Interviewer: The target is a bacterial MoaD/ThiS family protein, with this sequence: MIARYRVRIPSPLRSYTRGHDEVIVTLPELSPDHGPPLRAIIAALDSSFPGIRFRMVDEQGKLRPHIAIFLGPKAVRDLGTPVAPDTDVMIVAALSGGD

The starting minibinder has this sequence: MSEKEKQRKIKKYRKQIKKVEKRLKKKKDPETIKNIKQLIKILKQMLKDFDDYADSDYNNLFKKAFAILDM

Predicted starting complex, target first:
């Protein structure tokens, strides 16, 4: 089984996705009751668009402060969070106040 | 885009943020409050660097905010 996730890409990261504001990511579906962890979706995204992961995730595997991810209505920062089937993933980037 | 048009759009988006803030005051669910506050913070930061973002970035965030508020 192949699970498909719709991932919305913020404009600062669209150079990595050839300008697309939305992409489809596919992963093996191992359980229909819950999905892969968010980190697996990000890894699949980076496999298709090399370099995009490090714009969102640091060397310690943490979500960068200026990146937010919404799974449906909920903002999440834990990349271990399971992403249920049919959940839209929205990546948001803002230049942090640290600039 | 002209500087006049840029300032008109910034003013429009600030007004929409205030509309979201007014509706947020009526919400009691802590998770809803947390998620809307995060969206507001992001929108305000984007306005500080207005030229770095497309209209679609703002529109997607406002759509999400109002969808959450309507839950």
């Amino acid at each position: 089984m192949i699970a498909r996730y719709r991932v919305r890409i913020p404009s600062p990261l669209r150079s990595y996705t050839r300008g697309h504001d939305e992409v489809i990511v596919t992963l093996p579906e191992l359980s229909p009751d819950h999905g892969p962890p968010l980190r697996a979706i990000i890894a699949a995204l980076d496999s298709s668009f090399p370099g995009i992961r490090f714009r969102m995730v640091d060397e310690q595997g943490k979500l960068r402060p200026h990146i937010a991810i919404f799974l449906g209505p909920k903002a999440v920062r834990d990349l271990g969070t399971p992403v249920a089937p049919d959940t839209d993933v929205m990546i948001v980037a803002a230049l942090s106040g640290g600039d | 885009m002209s500087e006049k048009e840029k300032q008109r759009k910034i003013k429009k988006y600030r007004k929409q943020i205030k509309k979201v803030e007014k509706r947020l005051k009526k919400k009691k669910d802590p998770e809803t409050i947390k998620n809307i506050k995060q969206l507001i913070k992001i929108l305000k930061q984007m306005l500080k660097d207005f030229d770095d973002y497309a209209d679609s970035d703002y529109n997607n965030l406002f759509k999400k905010a109002f969808a959450i508020l309507d839950m």

Designer: Every structure and every change in binding we discuss is computed, with no measurement behind it.

Interviewer: The first variant is M46W, in the binder's second helix, where the methionine has no lasting contact with the target. What happens?

Designer: It ranks lower than the start, which stays the parent, our best design so far. The tryptophan rests on target V92 and hydrogen-bonds to the backbone of A93. But binder Y53 loses its contacts with target P12 and L95, and binder K64 leaves target F70. The large ring probably disturbs more than it adds.

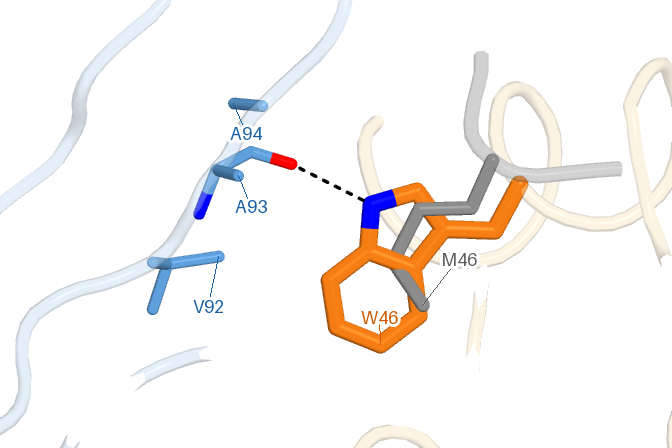
M46W is shown with target V92, A93 and A94, with the old side chain gray, the new one orange and the target's residues blue. Only one of the repeated predictions is pictured each time, with dashes for its possible hydrogen bonds; the discussion ignores those that don't recur across predictions.

Interviewer: What about D52G, in the loop after that helix? The aspartate's backbone hydrogen-bonds to target S11.

Designer: This swap is predicted to boost binding, and the variant becomes the parent. Glycine makes the same backbone bond, so the contacts don't explain the gain. Possibly the acidic side chain is a burden in this loop.

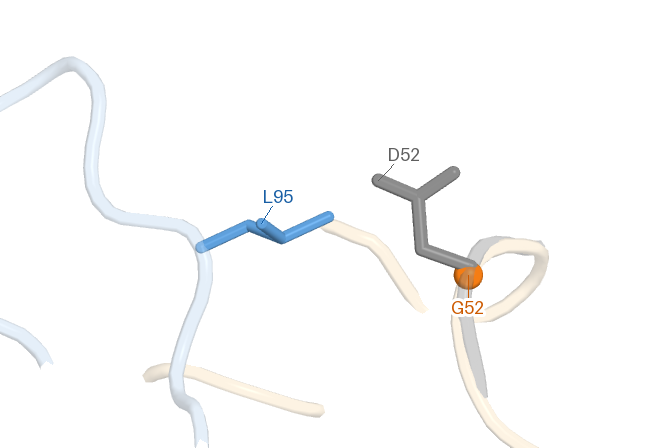
D52G is shown beside target L95.

Interviewer: Binder N35, in the second helix, lies against target K74 and hydrogen-bonds to the backbone of P73 and A75. How does N35Y fare?

Designer: It ranks far lower, and no reliable bound arrangement emerges. Asparagine's short amide can both donate and accept hydrogen bonds, which suits exposed backbone. Tyrosine probably cannot reproduce that geometry.

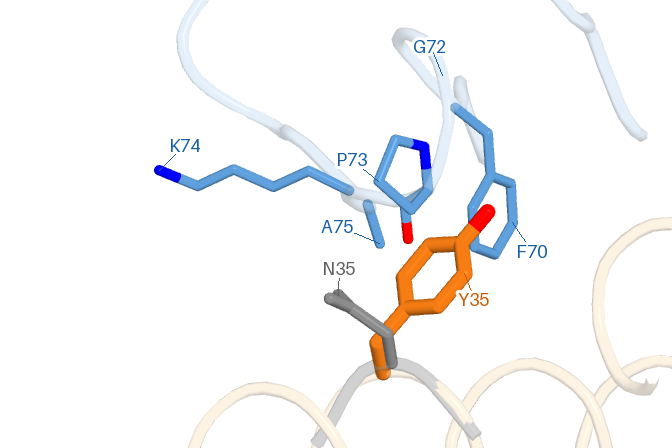
N35Y is overlaid on the parent's pose, with target F70 and G72 through A75.

Interviewer: D57E lengthens an acid in the third helix. The aspartate nestles against target S11, hydrogen-bonds to its backbone and side chain, and forms a salt bridge with target R14.

Designer: Affinity is expected to be sharply reduced, so D57 stays. Glutamate keeps the S11 contacts but loses the salt bridge. The hydrogen bonds from binder S56 to target R14 and from binder G52 to target S11 also disappear. The charge is unchanged, so the extra length seems to upset a closely spaced network.

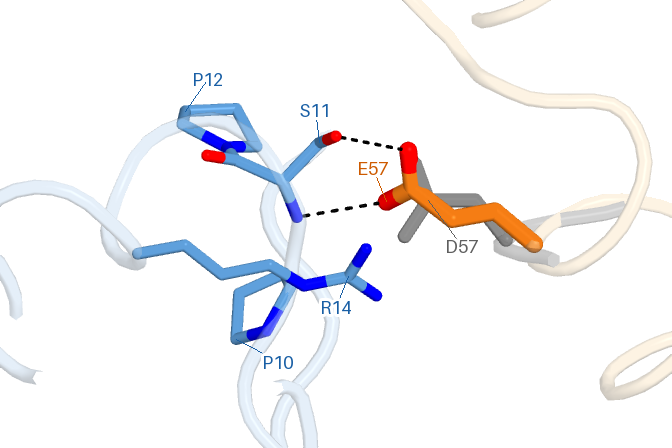
D57E is shown with target P10, S11, P12 and R14.

Interviewer: Back in the loop, binder D49 only grazes target L95. What does D49N do?

Designer: It ranks higher and is carried forward alongside D52G. The asparagine touches L95 just as lightly, so no new contact accounts for this. Removing the charge while keeping nearly the same shape may suit the loop.

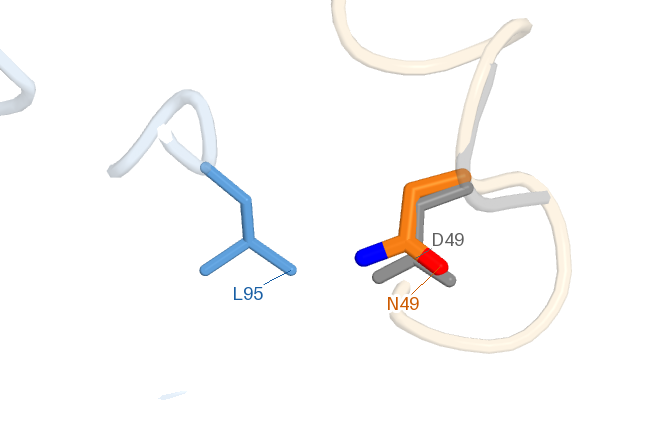
D49N is shown next to target L95.

Interviewer: Binder I68, in the third helix, sits against target P73. What comes of I68F?

Designer: It is predicted to diminish binding greatly, and we keep isoleucine. The variant cannot be placed on the target with confidence, so its contacts are unknown. Aromatic rings often stack well on proline, but this spot may need a more compact side chain.

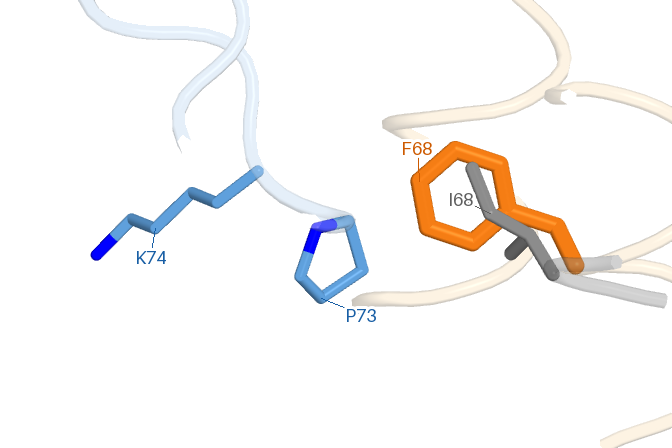
I68F is shown with target P73 and K74.

Interviewer: M71, at the binder's C-terminus, also leans on target P73. How does M71I compare?

Designer: It ranks below the parent. Isoleucine makes no consistent target contact, and the backbone bond from binder G52 to target S11 is lost too. Methionine's long, flexible chain probably reaches the proline in a way that a branched one cannot.

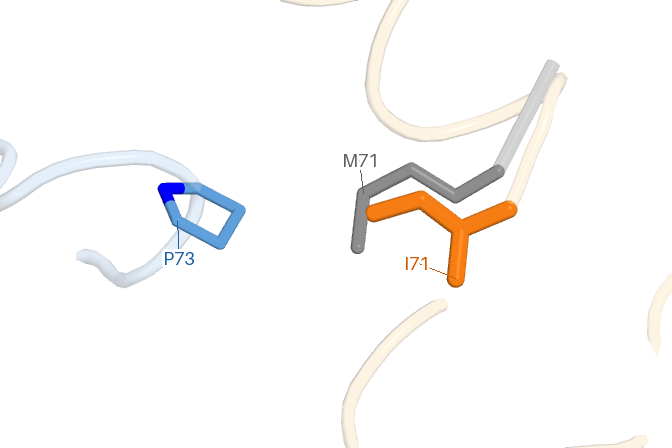
M71I is shown beside target P73.

Interviewer: N35F returns to the asparagine that touches target K74 and bonds to the backbone on either side of it. What is the prediction?

Designer: A large reduction in affinity is expected, so N35 remains. As with tyrosine, there is no trustworthy model of the complex. Phenylalanine's side chain cannot make those hydrogen bonds, which again suggests that the amide matters.

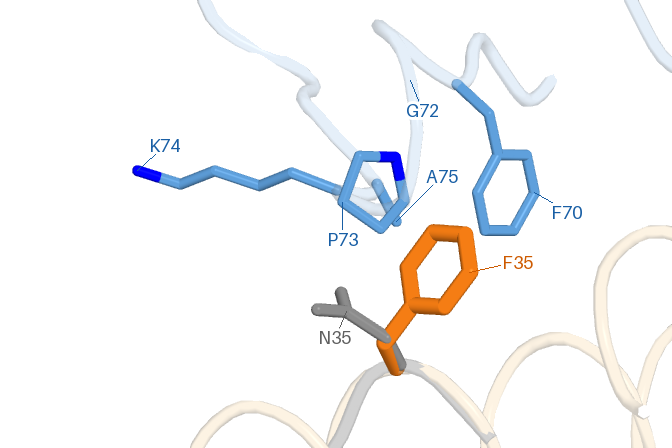
N35F is superimposed on the parent's pose, near target F70 and G72 through A75.

Interviewer: Next come L39Y and L61F together. Binder L39, in the second helix, contacts target F70, while L61, in the third, contacts target M90 and V92.

Designer: The pair ranks far lower, and neither swap is kept. How this variant would sit on the target is uncertain. The leucines cover hydrophobic side chains on the target's strands, where rigid rings may be too bulky, but we cannot tell whether one swap or both are responsible.

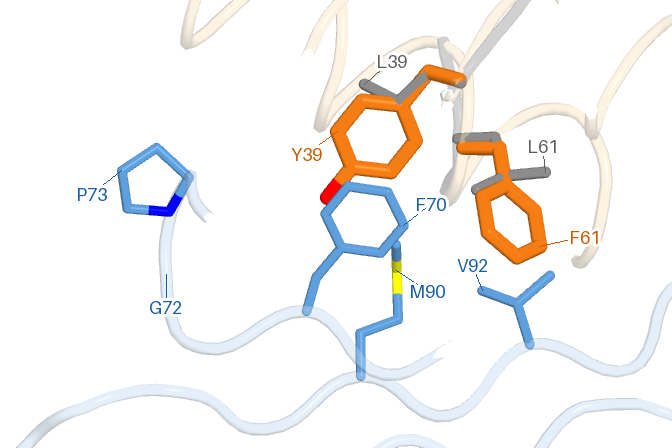
L39Y and L61F are laid onto the parent's pose, with target F70, G72, P73, M90 and V92.

Interviewer: What about N49T, at the loop asparagine that brushes target L95?

Designer: Binding is predicted to diminish, so asparagine stays. Threonine brushes L95 too, leaving the contacts uninformative. Both residues are neutral, so charge cannot be the whole story here. Branching close to the backbone may fit the loop's shape less well.

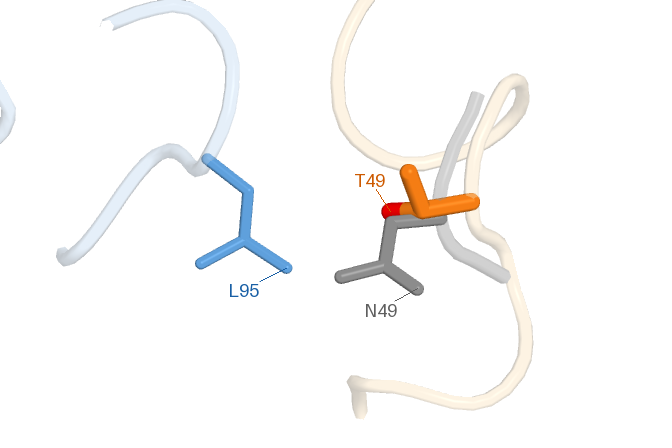
N49T is shown with target L95.

Interviewer: N35T puts a small polar residue in place of the amide that bonds to the backbone of target P73 and A75. How does that rank?

Designer: Far lower than the parent. Threonine touches target F70 but makes neither backbone bond, and binder Q38 loses its own contact with F70. Since a small replacement fares badly just as the large ones do, the likeliest common cause is the loss of asparagine's hydrogen bonds.

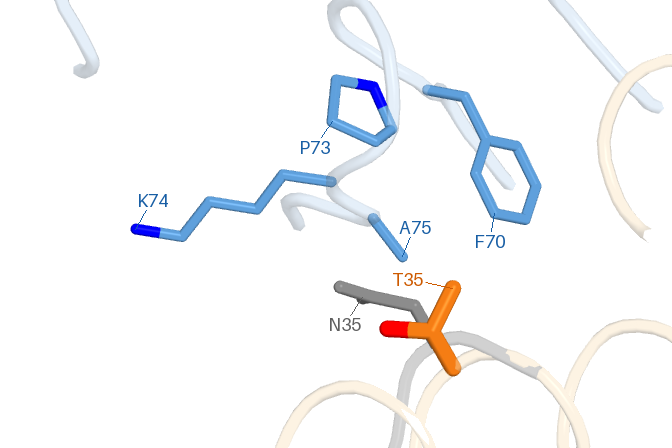
N35T is shown with target F70, P73, K74 and A75.

Interviewer: And Q38L, at that second-helix glutamine resting on target F70?

Designer: It is expected to enhance affinity, and it joins the parent. Leucine also rests on F70, and a nonpolar side chain is plausibly a better partner for the ring. Elsewhere, binder A54 takes over from G52 in making a backbone bond to target S11, and binder K64 settles against target G72. Binder I42 and Y53 lose their packing against target F70 and A93, respectively.

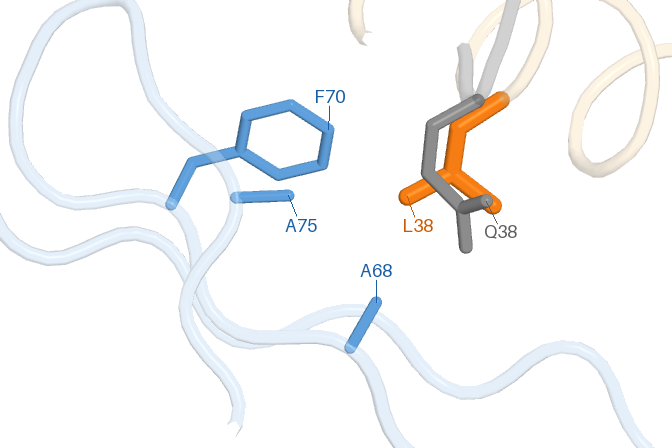
Q38L is shown with target A68, F70 and A75.

Interviewer: In the binder's loop, Y53 lies against target P12 and hydrogen-bonds to the backbone of A93 and L95. What does Y53I do?

Designer: That variant ranks lower, so tyrosine is retained. Isoleucine touches L95 but gives up P12 and the hydrogen bonds. Tyrosine seems to do two jobs here, offering a ring to the proline and a hydroxyl to the target's backbone.

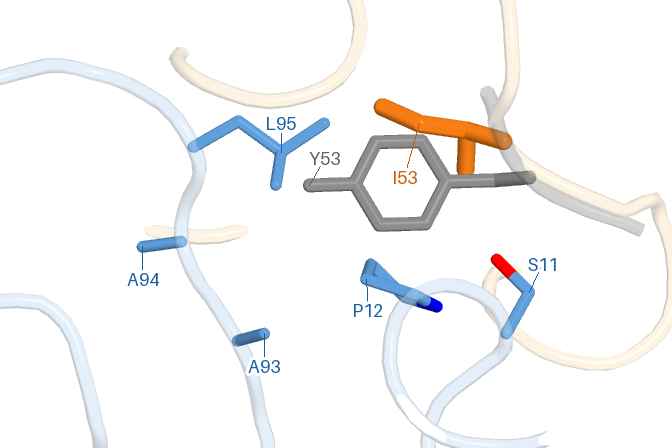
Y53I is shown among target S11, P12, A93, A94 and L95.

Interviewer: I68W is another swap at the isoleucine that meets target P73. What happens?

Designer: It is predicted to diminish binding substantially and is dropped. Tryptophan contacts target P73 and K74 and bonds to the P73 backbone, and new packing appears on target F70 and M90. However, binder N35 loses its bond to P73, while binder L38 and D57 stop pressing against target F70 and S11. As with phenylalanine, bulk may be the trouble, here apparently displacing more valuable contacts.

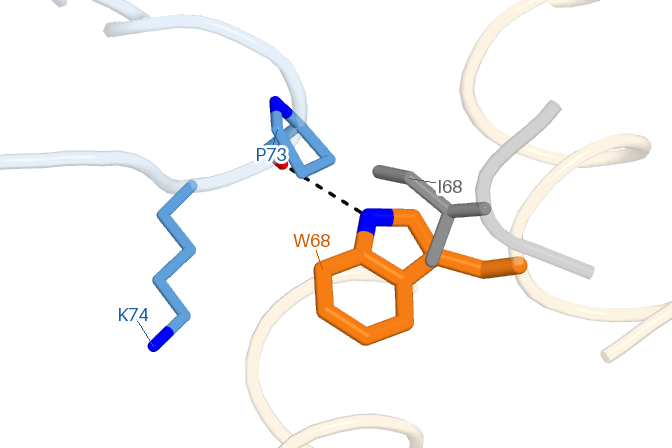
I68W is shown beside target P73 and K74.

Interviewer: Binder G52 now only skims target S11 and P12. How does G52F fare?

Designer: It ranks about level with the parent, which keeps glycine. Phenylalanine reaches target L95 without a clear benefit. Since such different residues do equally well, the earlier gain probably owes more to removing aspartate than to glycine's flexibility.

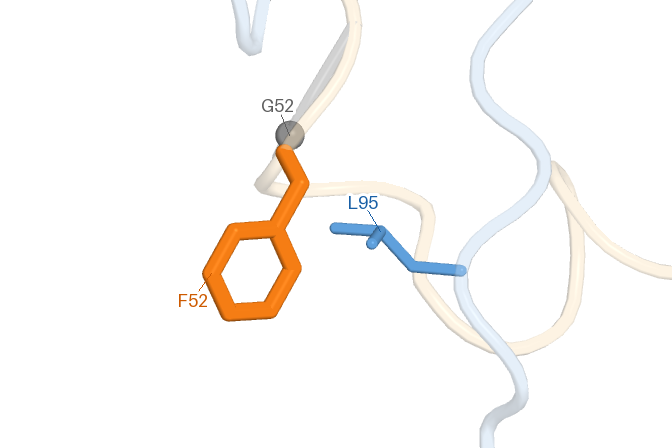
G52F is shown with target L95.

Interviewer: Now take L38I with M71W. In the parent, the leucine contacts target F70 and the methionine contacts target P73.

Designer: Together they are expected to reduce affinity severely, so the parent stands. Isoleucine meets target A75 instead of F70, and tryptophan finds no stable contact. Binder E31 no longer lies against target K74, and binder K64 shifts its packing from target G72 to F70. Both new residues miss the old partners, so either could contribute.

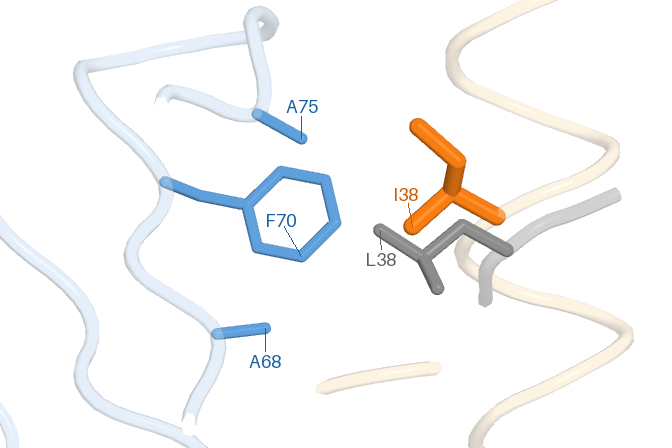
L38I is shown with target A68, F70 and A75.

Interviewer: What about A54Q with N60D? Binder A54, in the loop, bonds through its backbone to target S11, and N60, in the third helix, is just within reach of target R8 and M90.

Designer: Predicted binding is essentially unchanged, and neither is adopted. Glutamine trades the backbone bond for packing against S11 and a hydrogen bond to target R14. Aspartate forms a salt bridge with R8, while binder K64 loses its packing on target G72. The new polar contacts may only repay what is lost, including the cost of shedding water.

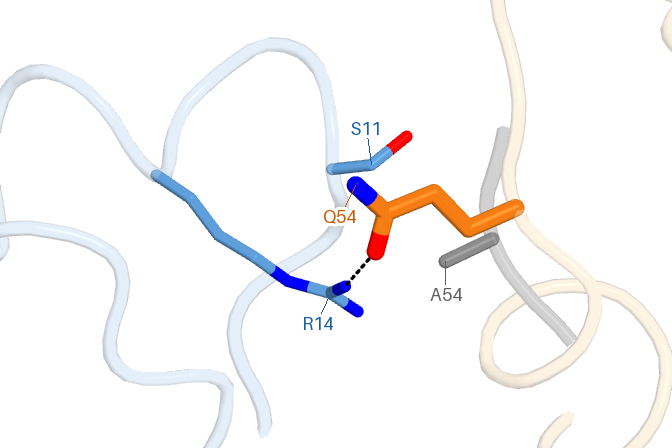
A54Q is shown with target S11 and R14.

Interviewer: Q7E is in the binder's first helix, where the glutamine has no regular contact with the target. How does it rank?

Designer: About the same, so Q7 stays. Glutamate doesn't engage the target either, and the position is probably too remote for its charge to matter.

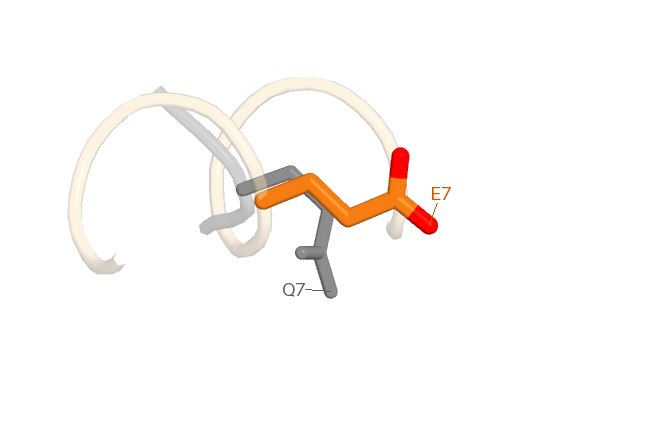
Q7E is shown with no target residue near enough to draw.

Interviewer: How about I42K with N60A? Binder I42, in the second helix, rests on target V92, and N60 lightly touches target R8 and M90.

Designer: This pair is predicted to boost binding, and the variant becomes the parent. Lysine lies along target V92 and A94 and hydrogen-bonds to the backbone of H66 and A94, while alanine tucks against R8. Lysine's carbon chain may preserve the hydrophobic contact as its amino group reaches backbone carbonyls. Neither swap appears alone, though, so the credit cannot be divided.

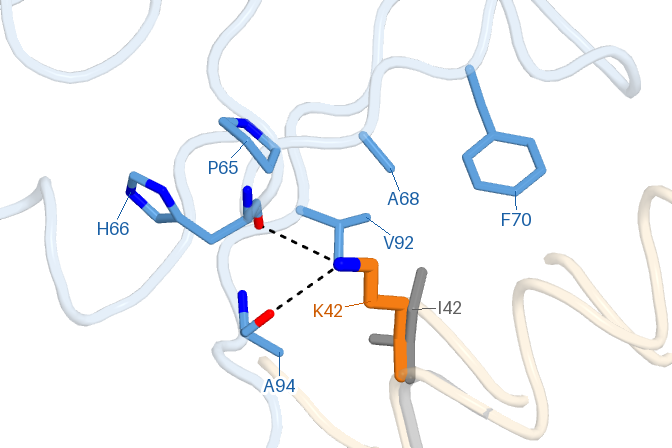
I42K is shown with target P65, H66, A68, F70, V92 and A94.

Interviewer: Which design ranks highest overall?

Designer: That one, carrying Q38L, I42K, D49N, D52G and N60A. It ranks far higher than the start, and its interface is predicted with confidence. Its sequence is: MSEKEKQRKIKKYRKQIKKVEKRLKKKKDPETIKNIKLLIKKLKQMLKNFDGYADSDYNALFKKAFAILDM

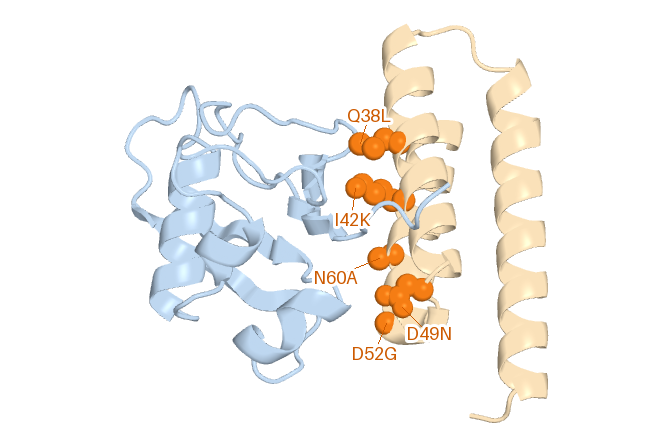
The whole final complex is shown with the target pale blue, the binder pale orange and the side chains that differ from the start as orange spheres.

Interviewer: So what does this target want from a binder?

Designer: The predictions favor precisely sized polar residues flanking a hydrophobic patch. On one side, binder position 35 needs asparagine to pair with the backbone of target P73 and A75. On the other, position 57 does much better with aspartate than glutamate for engaging both S11 and R14.

Between them, target F70, M90 and V92 are best matched by leucines at binder positions 38, 39 and 61, although the last two are only varied together. Side chains that combine packing with hydrogen bonds to the target's backbone also rank well: tyrosine at 53, and lysine at 42 when accompanied by alanine at 60. Target P73 is best served by isoleucine at 68 and methionine at 71. In the binder's loop, the predictions prefer asparagine at 49 and an uncharged residue such as glycine at 52.

They argue against aspartate at those two loop positions, aromatic rings at 35, 46 and 68 or at 39 and 61 together, and swaps that gain new contacts at the expense of the hydrogen bonds made by binder N35, Y53 and D57.